Biochemist: The target is a DUF3077 domain-containing protein from Pseudomonas: MKLKTTGVATFACDTPKGKVELLRVMPGLAAEEVLQDVVKMLSCMTELTRRAMARPDDVEVLMRSGYYLNGMAKALVEDLLLGLHGESGATAH

The starting antibody Fv, numbered sequentially along its heavy (H:) and light (L:) chains, is: VH: EVQLVQSGAEVKKPGESLRISCKGSGYLSIGVKIEWVRQMPGKGLEWMGDIKLDDSAFNYSPSFQGHVTISADKSISTAYLQWSSLKASDTAMYYCARARQSKGPFFAYWGQGTLVTVSS VL: DIVMTQTPLSLPVTPGEPASISCKSSQSLTFEDPDLQGLTWYLQKPGQSPQLLIYWASNRESGVPDRFSGSGSGTDFTLKISRVEAEDVGVYYCQNTYSIRYTFGQGTKLEIK

The two are predicted to dock like this:
Amino acid sequence: MKLKTTGVATFACDTPKGKVELLRVMPGLAAEEVLQDVVKMLSCMTELTRRAMARPDDVEVLMRSGYYLNGMAKALVEDLLLGLHGESGATAH
Amino acid sequence: EVQLVQSGAEVKKPGESLRISCKGSGYLSIGVKIEWVRQMPGKGLEWMGDIKLDDSAFNYSPSFQGHVTISADKSISTAYLQWSSLKASDTAMYYCARARQSKGPFFAYWGQGTLVTVSS
Amino acid sequence: DIVMTQTPLSLPVTPGEPASISCKSSQSLTFEDPDLQGLTWYLQKPGQSPQLLIYWASNRESGVPDRFSGSGSGTDFTLKISRVEAEDVGVYYCQNTYSIRYTFGQGTKLEIK
């Protein structure tokens, strides 16, 4: 059985008023393709971090970009975990 | 099994504050969202907003933004709906609900409802 | 926000006869996978909390009798009850579960005449 995204997880951003849900994971995406995209996002975050260390004047914008990529990657992985665990995993508190 | 248990009915006067609760059980802690739904007397269902229990990320309906506060305490798996100053128009039944997280964002689990009556 | 419009708002039905409820959305509810339609149906029986009937437009929730069926795509959706029984009385709601702002239709009150 091929695992697919559920569409339940969301990407949330910090704002001055708190953490706000902004975007949602699309349901029905194949897990392998999603994980490949997550790997690409992690690779981008690695490069953004390297450039931030080398460019002190650009640190804020580079790290802010990494923040958004991290949030999106986290939401994708969370959504896949929800599909894997299902309701049967809910007994573990 | 997933259960949502809400706090009891409230009778309040205009201008008073109120916080009602929705306590969840029988679910994974990761990624759980609690949805709040209002039903005014004799009226239909209105989605108010939601909150993720693990990090308190929220999402409000534009109609309710600034009128109520949704919050959470993940240590006791509880979401809250709060008014700083109640109005008579806040008289309604308030439900909490939750998705069947392995299948999609549709509200598979509902609390029993909390009736809030605001009258002078 | 996506506006959900139900018709009729009131539906008196003779027991044993079929019933049909329409729900139209202001925007398409079709995901990238066209088999996924972000439309959900609920029933609220008198004095009870809402209960899930149909998810993804056409999937019956566990325990829902097979006389209930959902269909449609895009912006036009239908809930059908092949033979209405007394226990089917209540208010039926469609809901947008496509966006993260989960708007409901106005409700259709089904009652036995």

Structural biologist: All structures and binding effects here are computed, and none has been tested experimentally.

Biochemist: Is H:Lys52 to Arg, in CDR-H2, harmful or helpful?

Structural biologist: Helpful, the prediction says, making it the incumbent. Both residues contact target Glu21 and hydrogen-bond to Thr10's backbone. Arginine loses the Glu78 salt bridge and approaches positively charged Lys19, but adds another Thr10 hydrogen bond, while H:Asp55 pairs with Lys19. Those gains may outweigh the costs.

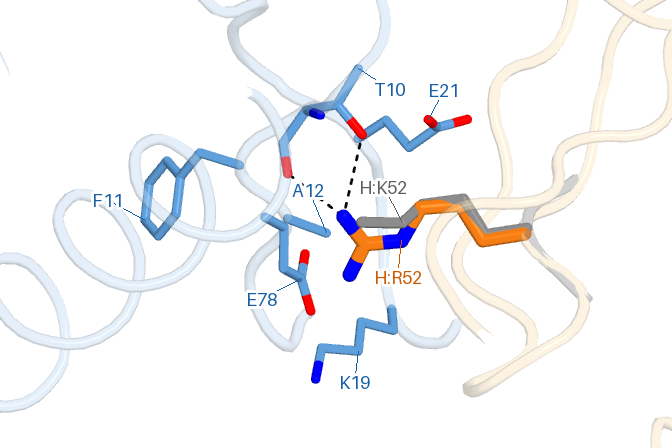
H:Lys52 to Arg near Thr10, Glu21 and Glu78, with the old side chain gray, the new orange and target residues blue. Each close-up shows one of several predicted models, with close polar atoms joined by dashes; only those that persist from model to model count as bonds in the text.

Biochemist: Does binding get worse or better with H:Asp55 to Glu plus L:Thr97 to Asn?

Structural biologist: Better, most likely, so both carry forward. The longer glutamate keeps Lys19 and reaches Ala12 and a second salt-bridge partner, Lys74, despite nearing Glu78. H:Arg52 trades its extra hydrogen bond for the Glu78 bridge. L:97 retains its backbone hydrogen bond to Arg24. Improved charge pairing is plausible, though neither replacement is isolated.

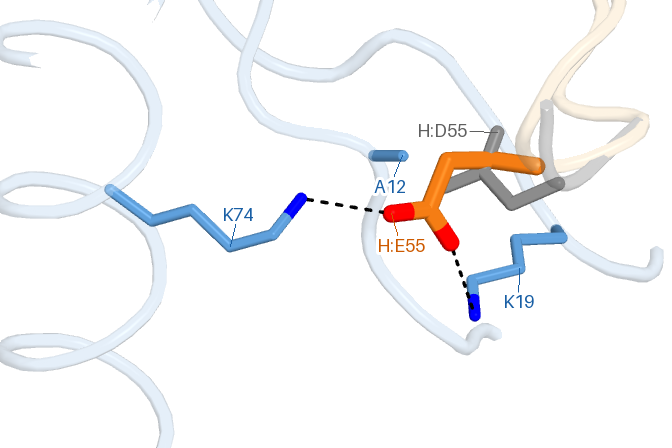
H:Asp55 to Glu with Ala12, Lys19 and Lys74.

Biochemist: Can H:Arg98 to Thr with L:Trp56 to Arg out-bind the incumbent?

Structural biologist: No, it is predicted to fall short. Neither residue at H:98 makes steady contact here. The CDR-L2 tryptophan rests against Pro27, whereas arginine finds no lasting partner, and CDR-H3 loses contacts with Thr6 and Val8. Losing the aromatic surface may contribute.

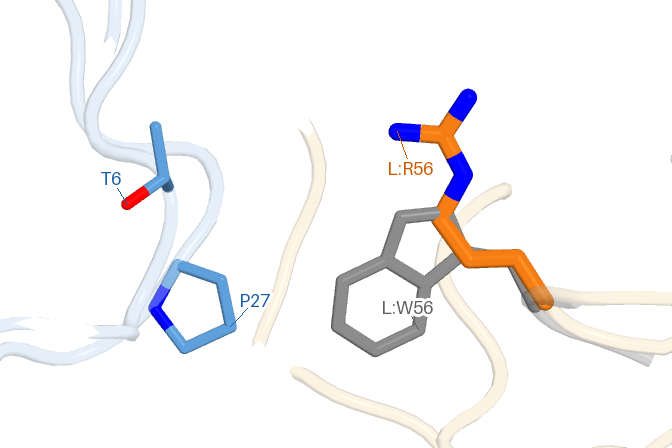
L:Trp56 to Arg with Thr6 and Pro27.

Biochemist: Suppose H:Ser29 to Val and H:Glu55 to Pro are introduced. What happens?

Structural biologist: Binding would probably weaken greatly, and no reliable complex emerges. Serine only grazes Thr91, but glutamate bridges two target lysines. Proline removes that charge and constrains the backbone, making it the likelier, though unproven, cause.

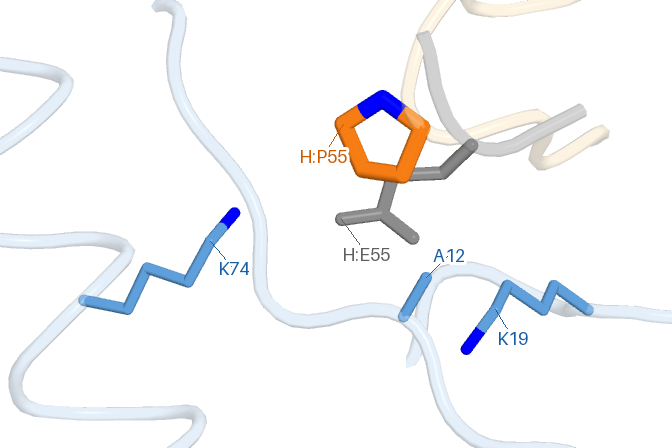
H:Glu55 to Pro with Ala12, Lys19 and Lys74.

Biochemist: Does H:Gly26 to Arg harm or help?

Structural biologist: Neither, apparently, in the model. This CDR-H1 position has no persistent target contact before or after, although H:Pro105 slips off Val8.

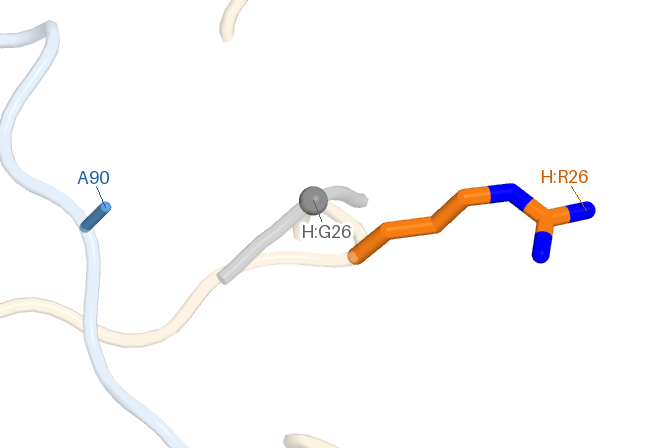
H:Gly26 to Arg near Ala90.

Biochemist: Is binding worse or better with H:Pro105 to Ser and H:Tyr109 to Leu, both in CDR-H3?

Structural biologist: Worse, most likely. Serine exchanges proline's packing against Val8 for a hydrogen bond to Arg24, while H:109 stays unengaged. Either replacement might disturb the loop's shape.

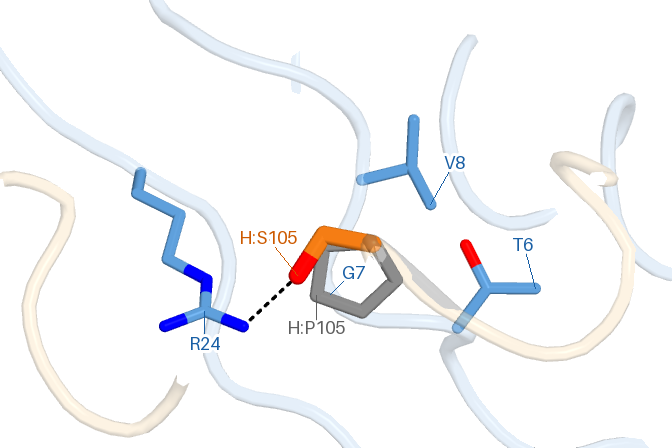
H:Pro105 to Ser with Val8 and Arg24.

Biochemist: Can H:Leu28 to Tyr with L:Ile100 to Met beat the incumbent?

Structural biologist: Yes, it is predicted to, and both stay. Isoleucine in CDR-L3 contacts Arg24, while the longer, flexible methionine also reaches Glu21 and Leu23 along that strand. Leucine brushes Thr91, and tyrosine brushes Ala92 too. Broader packing may explain the pair's gain.

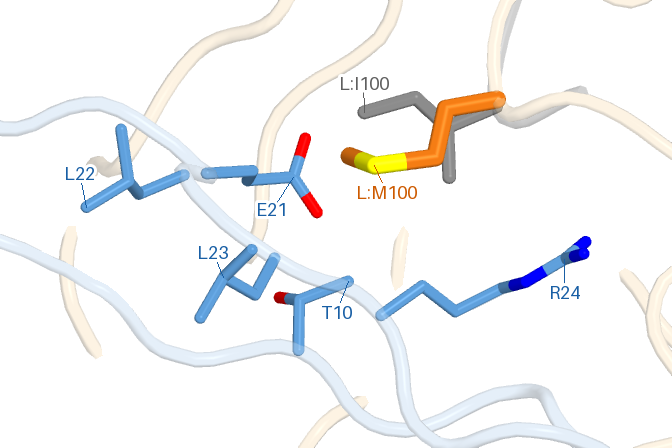
L:Ile100 to Met with Glu21, Leu23 and Arg24.

Biochemist: Suppose H:Gly31, in CDR-H1, becomes Val. What happens to binding?

Structural biologist: It would likely improve, giving a new incumbent. Glycine scarcely touches Val8, whereas valine nestles against Ala9 and the helix residues Glu78 and Leu82. H:Ile30 also gains Leu81, and H:Gln101 gains Val8. A small hydrophobic side chain seems to fill a gap.

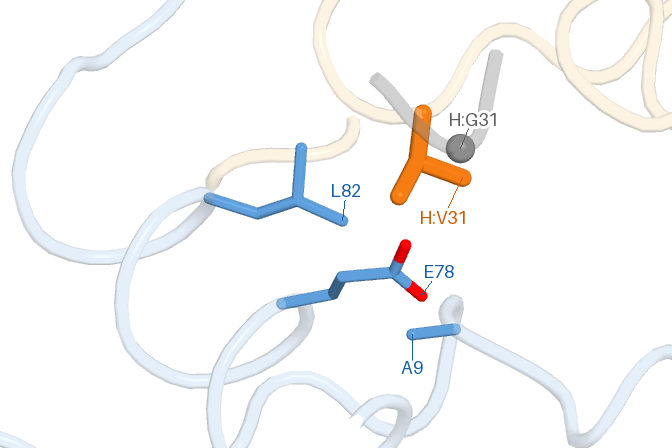
H:Gly31 to Val with Ala9, Glu78 and Leu82.

Biochemist: Is H:Gly104 to Phe harmful or helpful?

Structural biologist: Harmful, by prediction. Like glycine, the ring only skims Thr6 and Val8. H:Lys33 gains Val8, but CDR-H3 loses contacts with Thr6 and Glu87. The loop may need glycine's small size or flexibility.

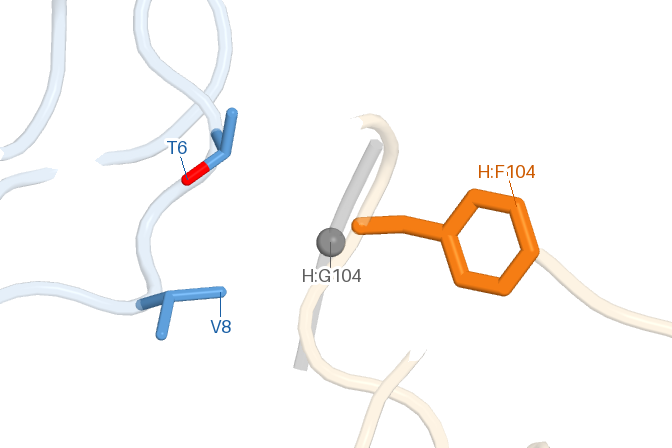
H:Gly104 to Phe with Thr6 and Val8.

Biochemist: Does binding worsen or improve with H:Arg98 to Lys plus L:Asn97 to Leu?

Structural biologist: Most likely neither, so the incumbent stays. Lysine drops the salt bridge arginine now makes with Glu87, and H:Ser102 loses a hydrogen bond there. Leucine's backbone hydrogen-bonds to Arg24, which asparagine only grazes. These changes could be minor or could cancel.

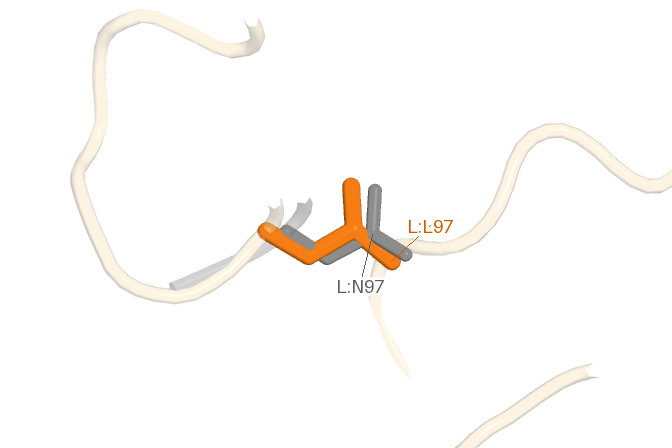
L:Asn97 to Leu, with no target residue close enough to draw.

Biochemist: Can H:Ile51 to Lys with H:Asn59 to Arg out-bind the incumbent?

Structural biologist: No, it falls far short in the prediction. Arginine turns asparagine's Glu21 contact into a salt bridge, while lysine loses isoleucine's faint touch there. H:Tyr28 and H:Arg52 gain contacts, but H:Ala57 leaves Ala12 and Val20, and H:Phe58 leaves Gly18. The added charges may distort CDR-H2, though the contacts hardly explain so large a drop.

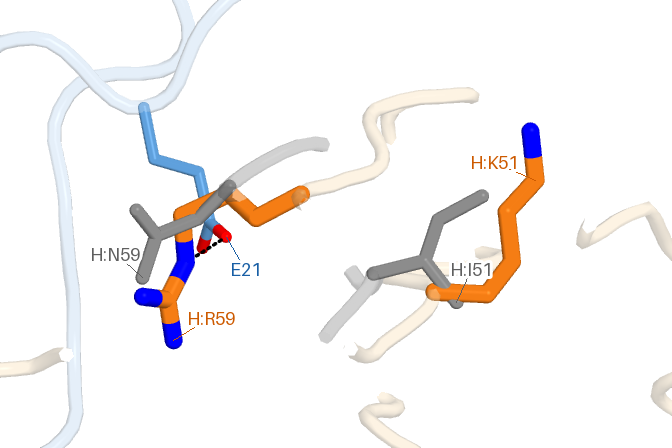
H:Asn59 to Arg and H:Ile51 to Lys with Glu21.

Biochemist: Suppose H:Arg100 becomes Lys. What happens to binding?

Structural biologist: Probably little change at all. Both long, positive side chains lie against Glu87, so they seem interchangeable.

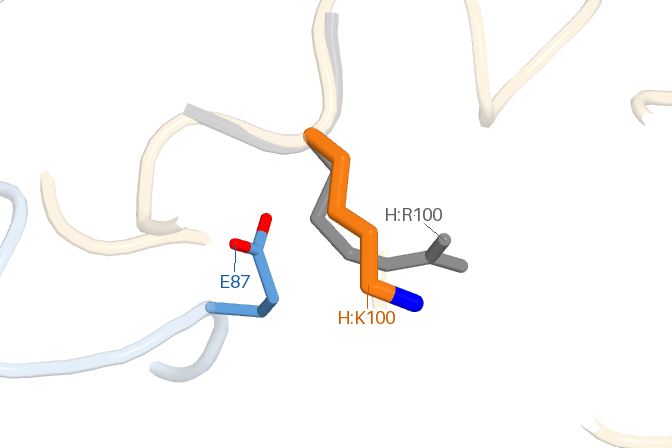
H:Arg100 to Lys with Glu87.

Biochemist: Is H:Tyr109 to Phe harmful or helpful?

Structural biologist: Neither, the model suggests. Tyrosine contacts Glu87 in this incumbent and phenylalanine does not, so that contact and the hydroxyl appear dispensable.

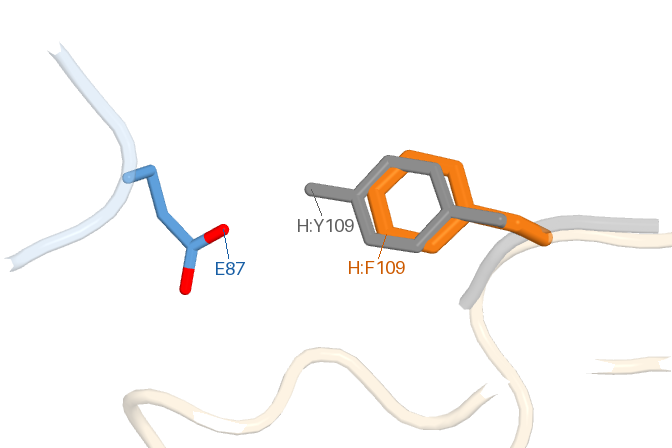
H:Tyr109 to Phe with Glu87.

Biochemist: Does binding get worse or better with H:Gln101 to Met and L:Phe31 to Ile?

Structural biologist: Worse, most likely. Methionine keeps Thr6, Val8 and Leu82 but loses the backbone hydrogen bond to Glu87. Isoleucine, in CDR-L1, holds Pro27 but not Met26. L:Asp33's salt bridge with Lys4 also goes, along with further CDR-H3 contacts. Either replacement could be responsible.

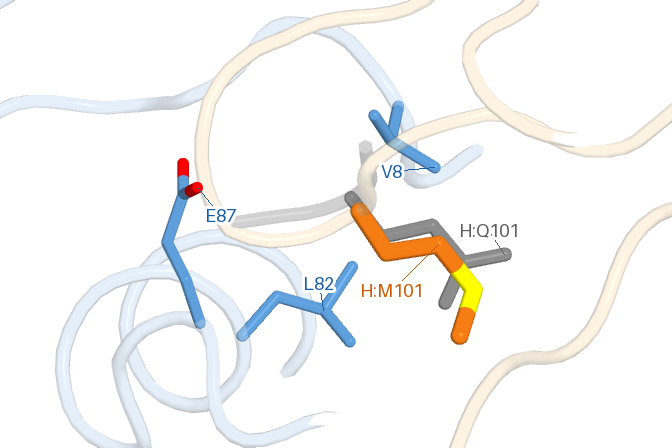
H:Gln101 to Met with Val8, Leu82 and Glu87.

Biochemist: Can H:Phe58 to Ser outdo the incumbent?

Structural biologist: No, it is expected to tie. The ring's packing along Gly18, Lys19 and Val20 disappears, but the backbone hydrogen bonds with Lys19 and Glu21 survive. The main chain seems to do the work here.

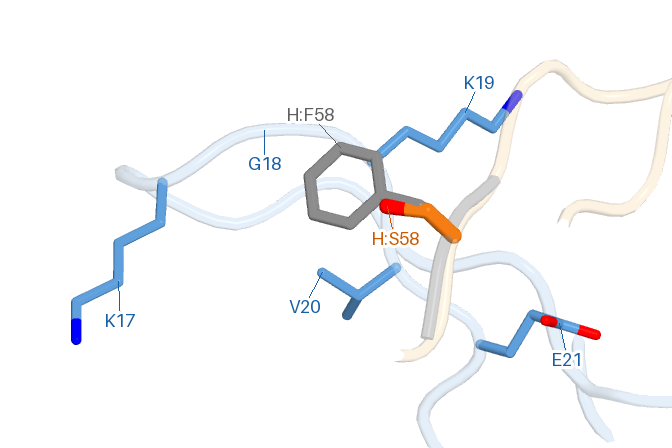
H:Phe58 to Ser with Gly18, Lys19, Val20 and Glu21.

Biochemist: Suppose we shorten H:Ile30 to Val. What then?

Structural biologist: Probably little change in binding. Valine still covers Glu78 and Leu81, so isoleucine's extra carbon seems unnecessary.

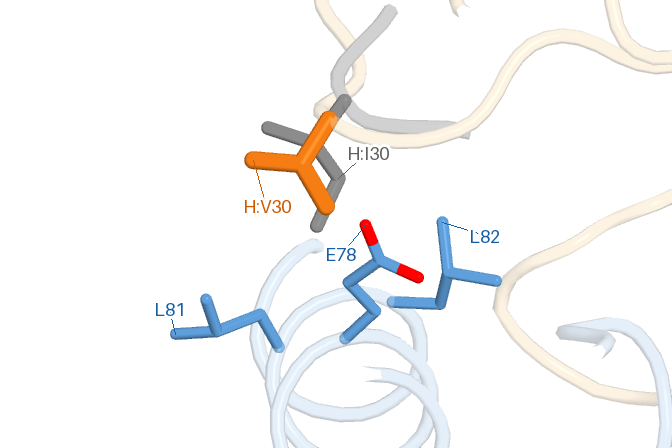
H:Ile30 to Val with Glu78 and Leu81.

Biochemist: Is H:Ile30 to Tyr with H:Ile51 to Tyr harmful or helpful?

Structural biologist: Neither, as modeled. H:Tyr30 keeps Leu81 but loses Glu78, H:51 still just brushes Glu21, and H:Arg52 gains a Thr10 hydrogen bond. There seems to be room for both rings, without benefit.

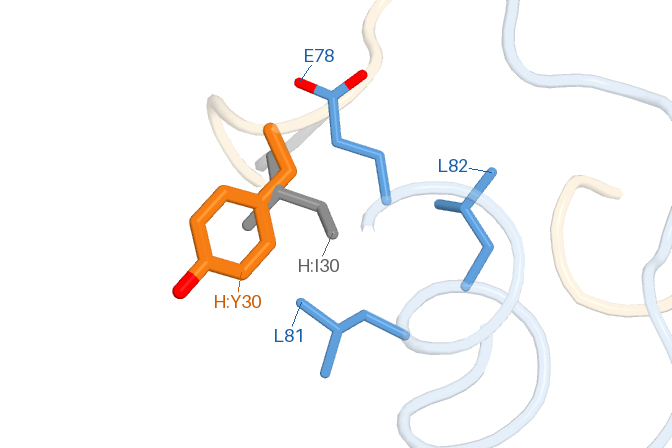
H:Ile30 to Tyr with Glu78, Leu81 and Leu82.

Biochemist: Is binding worse or better with H:Ser56 to Glu?

Structural biologist: Most likely neither. Like serine, glutamate only grazes Lys19, forming no salt bridge. H:Arg100 and H:Ser102 lose Glu87 contacts without evident cost.

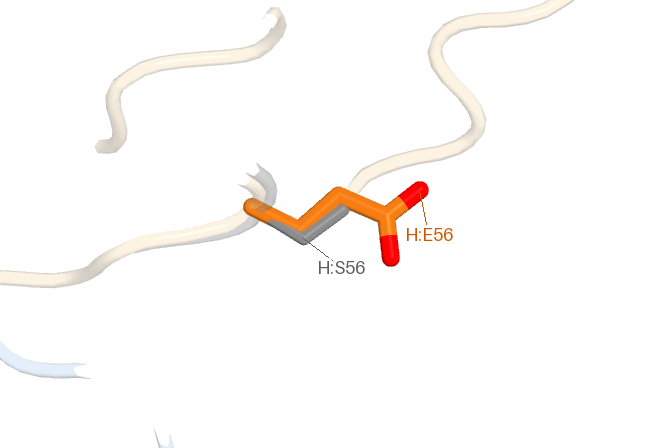
H:Ser56 to Glu, with no target residue close enough to draw.

Biochemist: Which design comes out best overall?

Structural biologist: The incumbent carrying H:Tyr28, H:Val31, H:Arg52, H:Glu55, L:Asn97 and L:Met100. It is predicted to bind far better than the start, with a confidently modeled interface: VH: EVQLVQSGAEVKKPGESLRISCKGSGYYSIVVKIEWVRQMPGKGLEWMGDIRLDESAFNYSPSFQGHVTISADKSISTAYLQWSSLKASDTAMYYCARARQSKGPFFAYWGQGTLVTVSS VL: DIVMTQTPLSLPVTPGEPASISCKSSQSLTFEDPDLQGLTWYLQKPGQSPQLLIYWASNRESGVPDRFSGSGSGTDFTLKISRVEAEDVGVYYCQNNYSMRYTFGQGTKLEIK

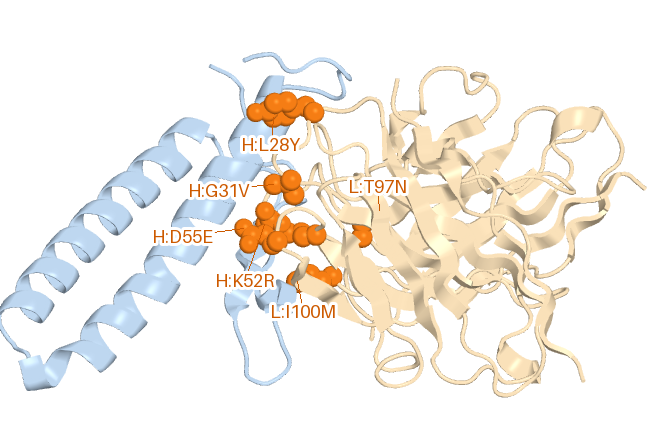
The final complex, with the target pale blue, the binder pale orange and side chains that differ from the start as orange spheres.

Biochemist: So what does this target want from a binder?

Structural biologist: The predictions favor a small hydrophobic residue at H:31 against Ala9, Glu78 and Leu82, and arginine at H:52 between Thr10, Glu21 and Glu78. Only those two gains come from single replacements. Paired replacements support a long acidic side chain at H:55 for Lys19 and Lys74, flexible hydrophobic packing at L:100 along Glu21 to Arg24, and keeping aromatics at L:31 and L:56 over Pro27. H:Tyr28 ends up against Thr91 and His93, though its own contribution is unknown.

At H:58, backbone pairing appears to matter more than the side chain, and H:30 accepts several sizes. In CDR-H3, the models favor keeping H:Gln101, H:Gly104 and H:Pro105, while individual Glu87 contacts often look expendable. They disfavor bulk at H:104 and, most strongly, the combinations of H:Val29 with H:Pro55 and H:Lys51 with H:Arg59, even though the latter adds a salt bridge.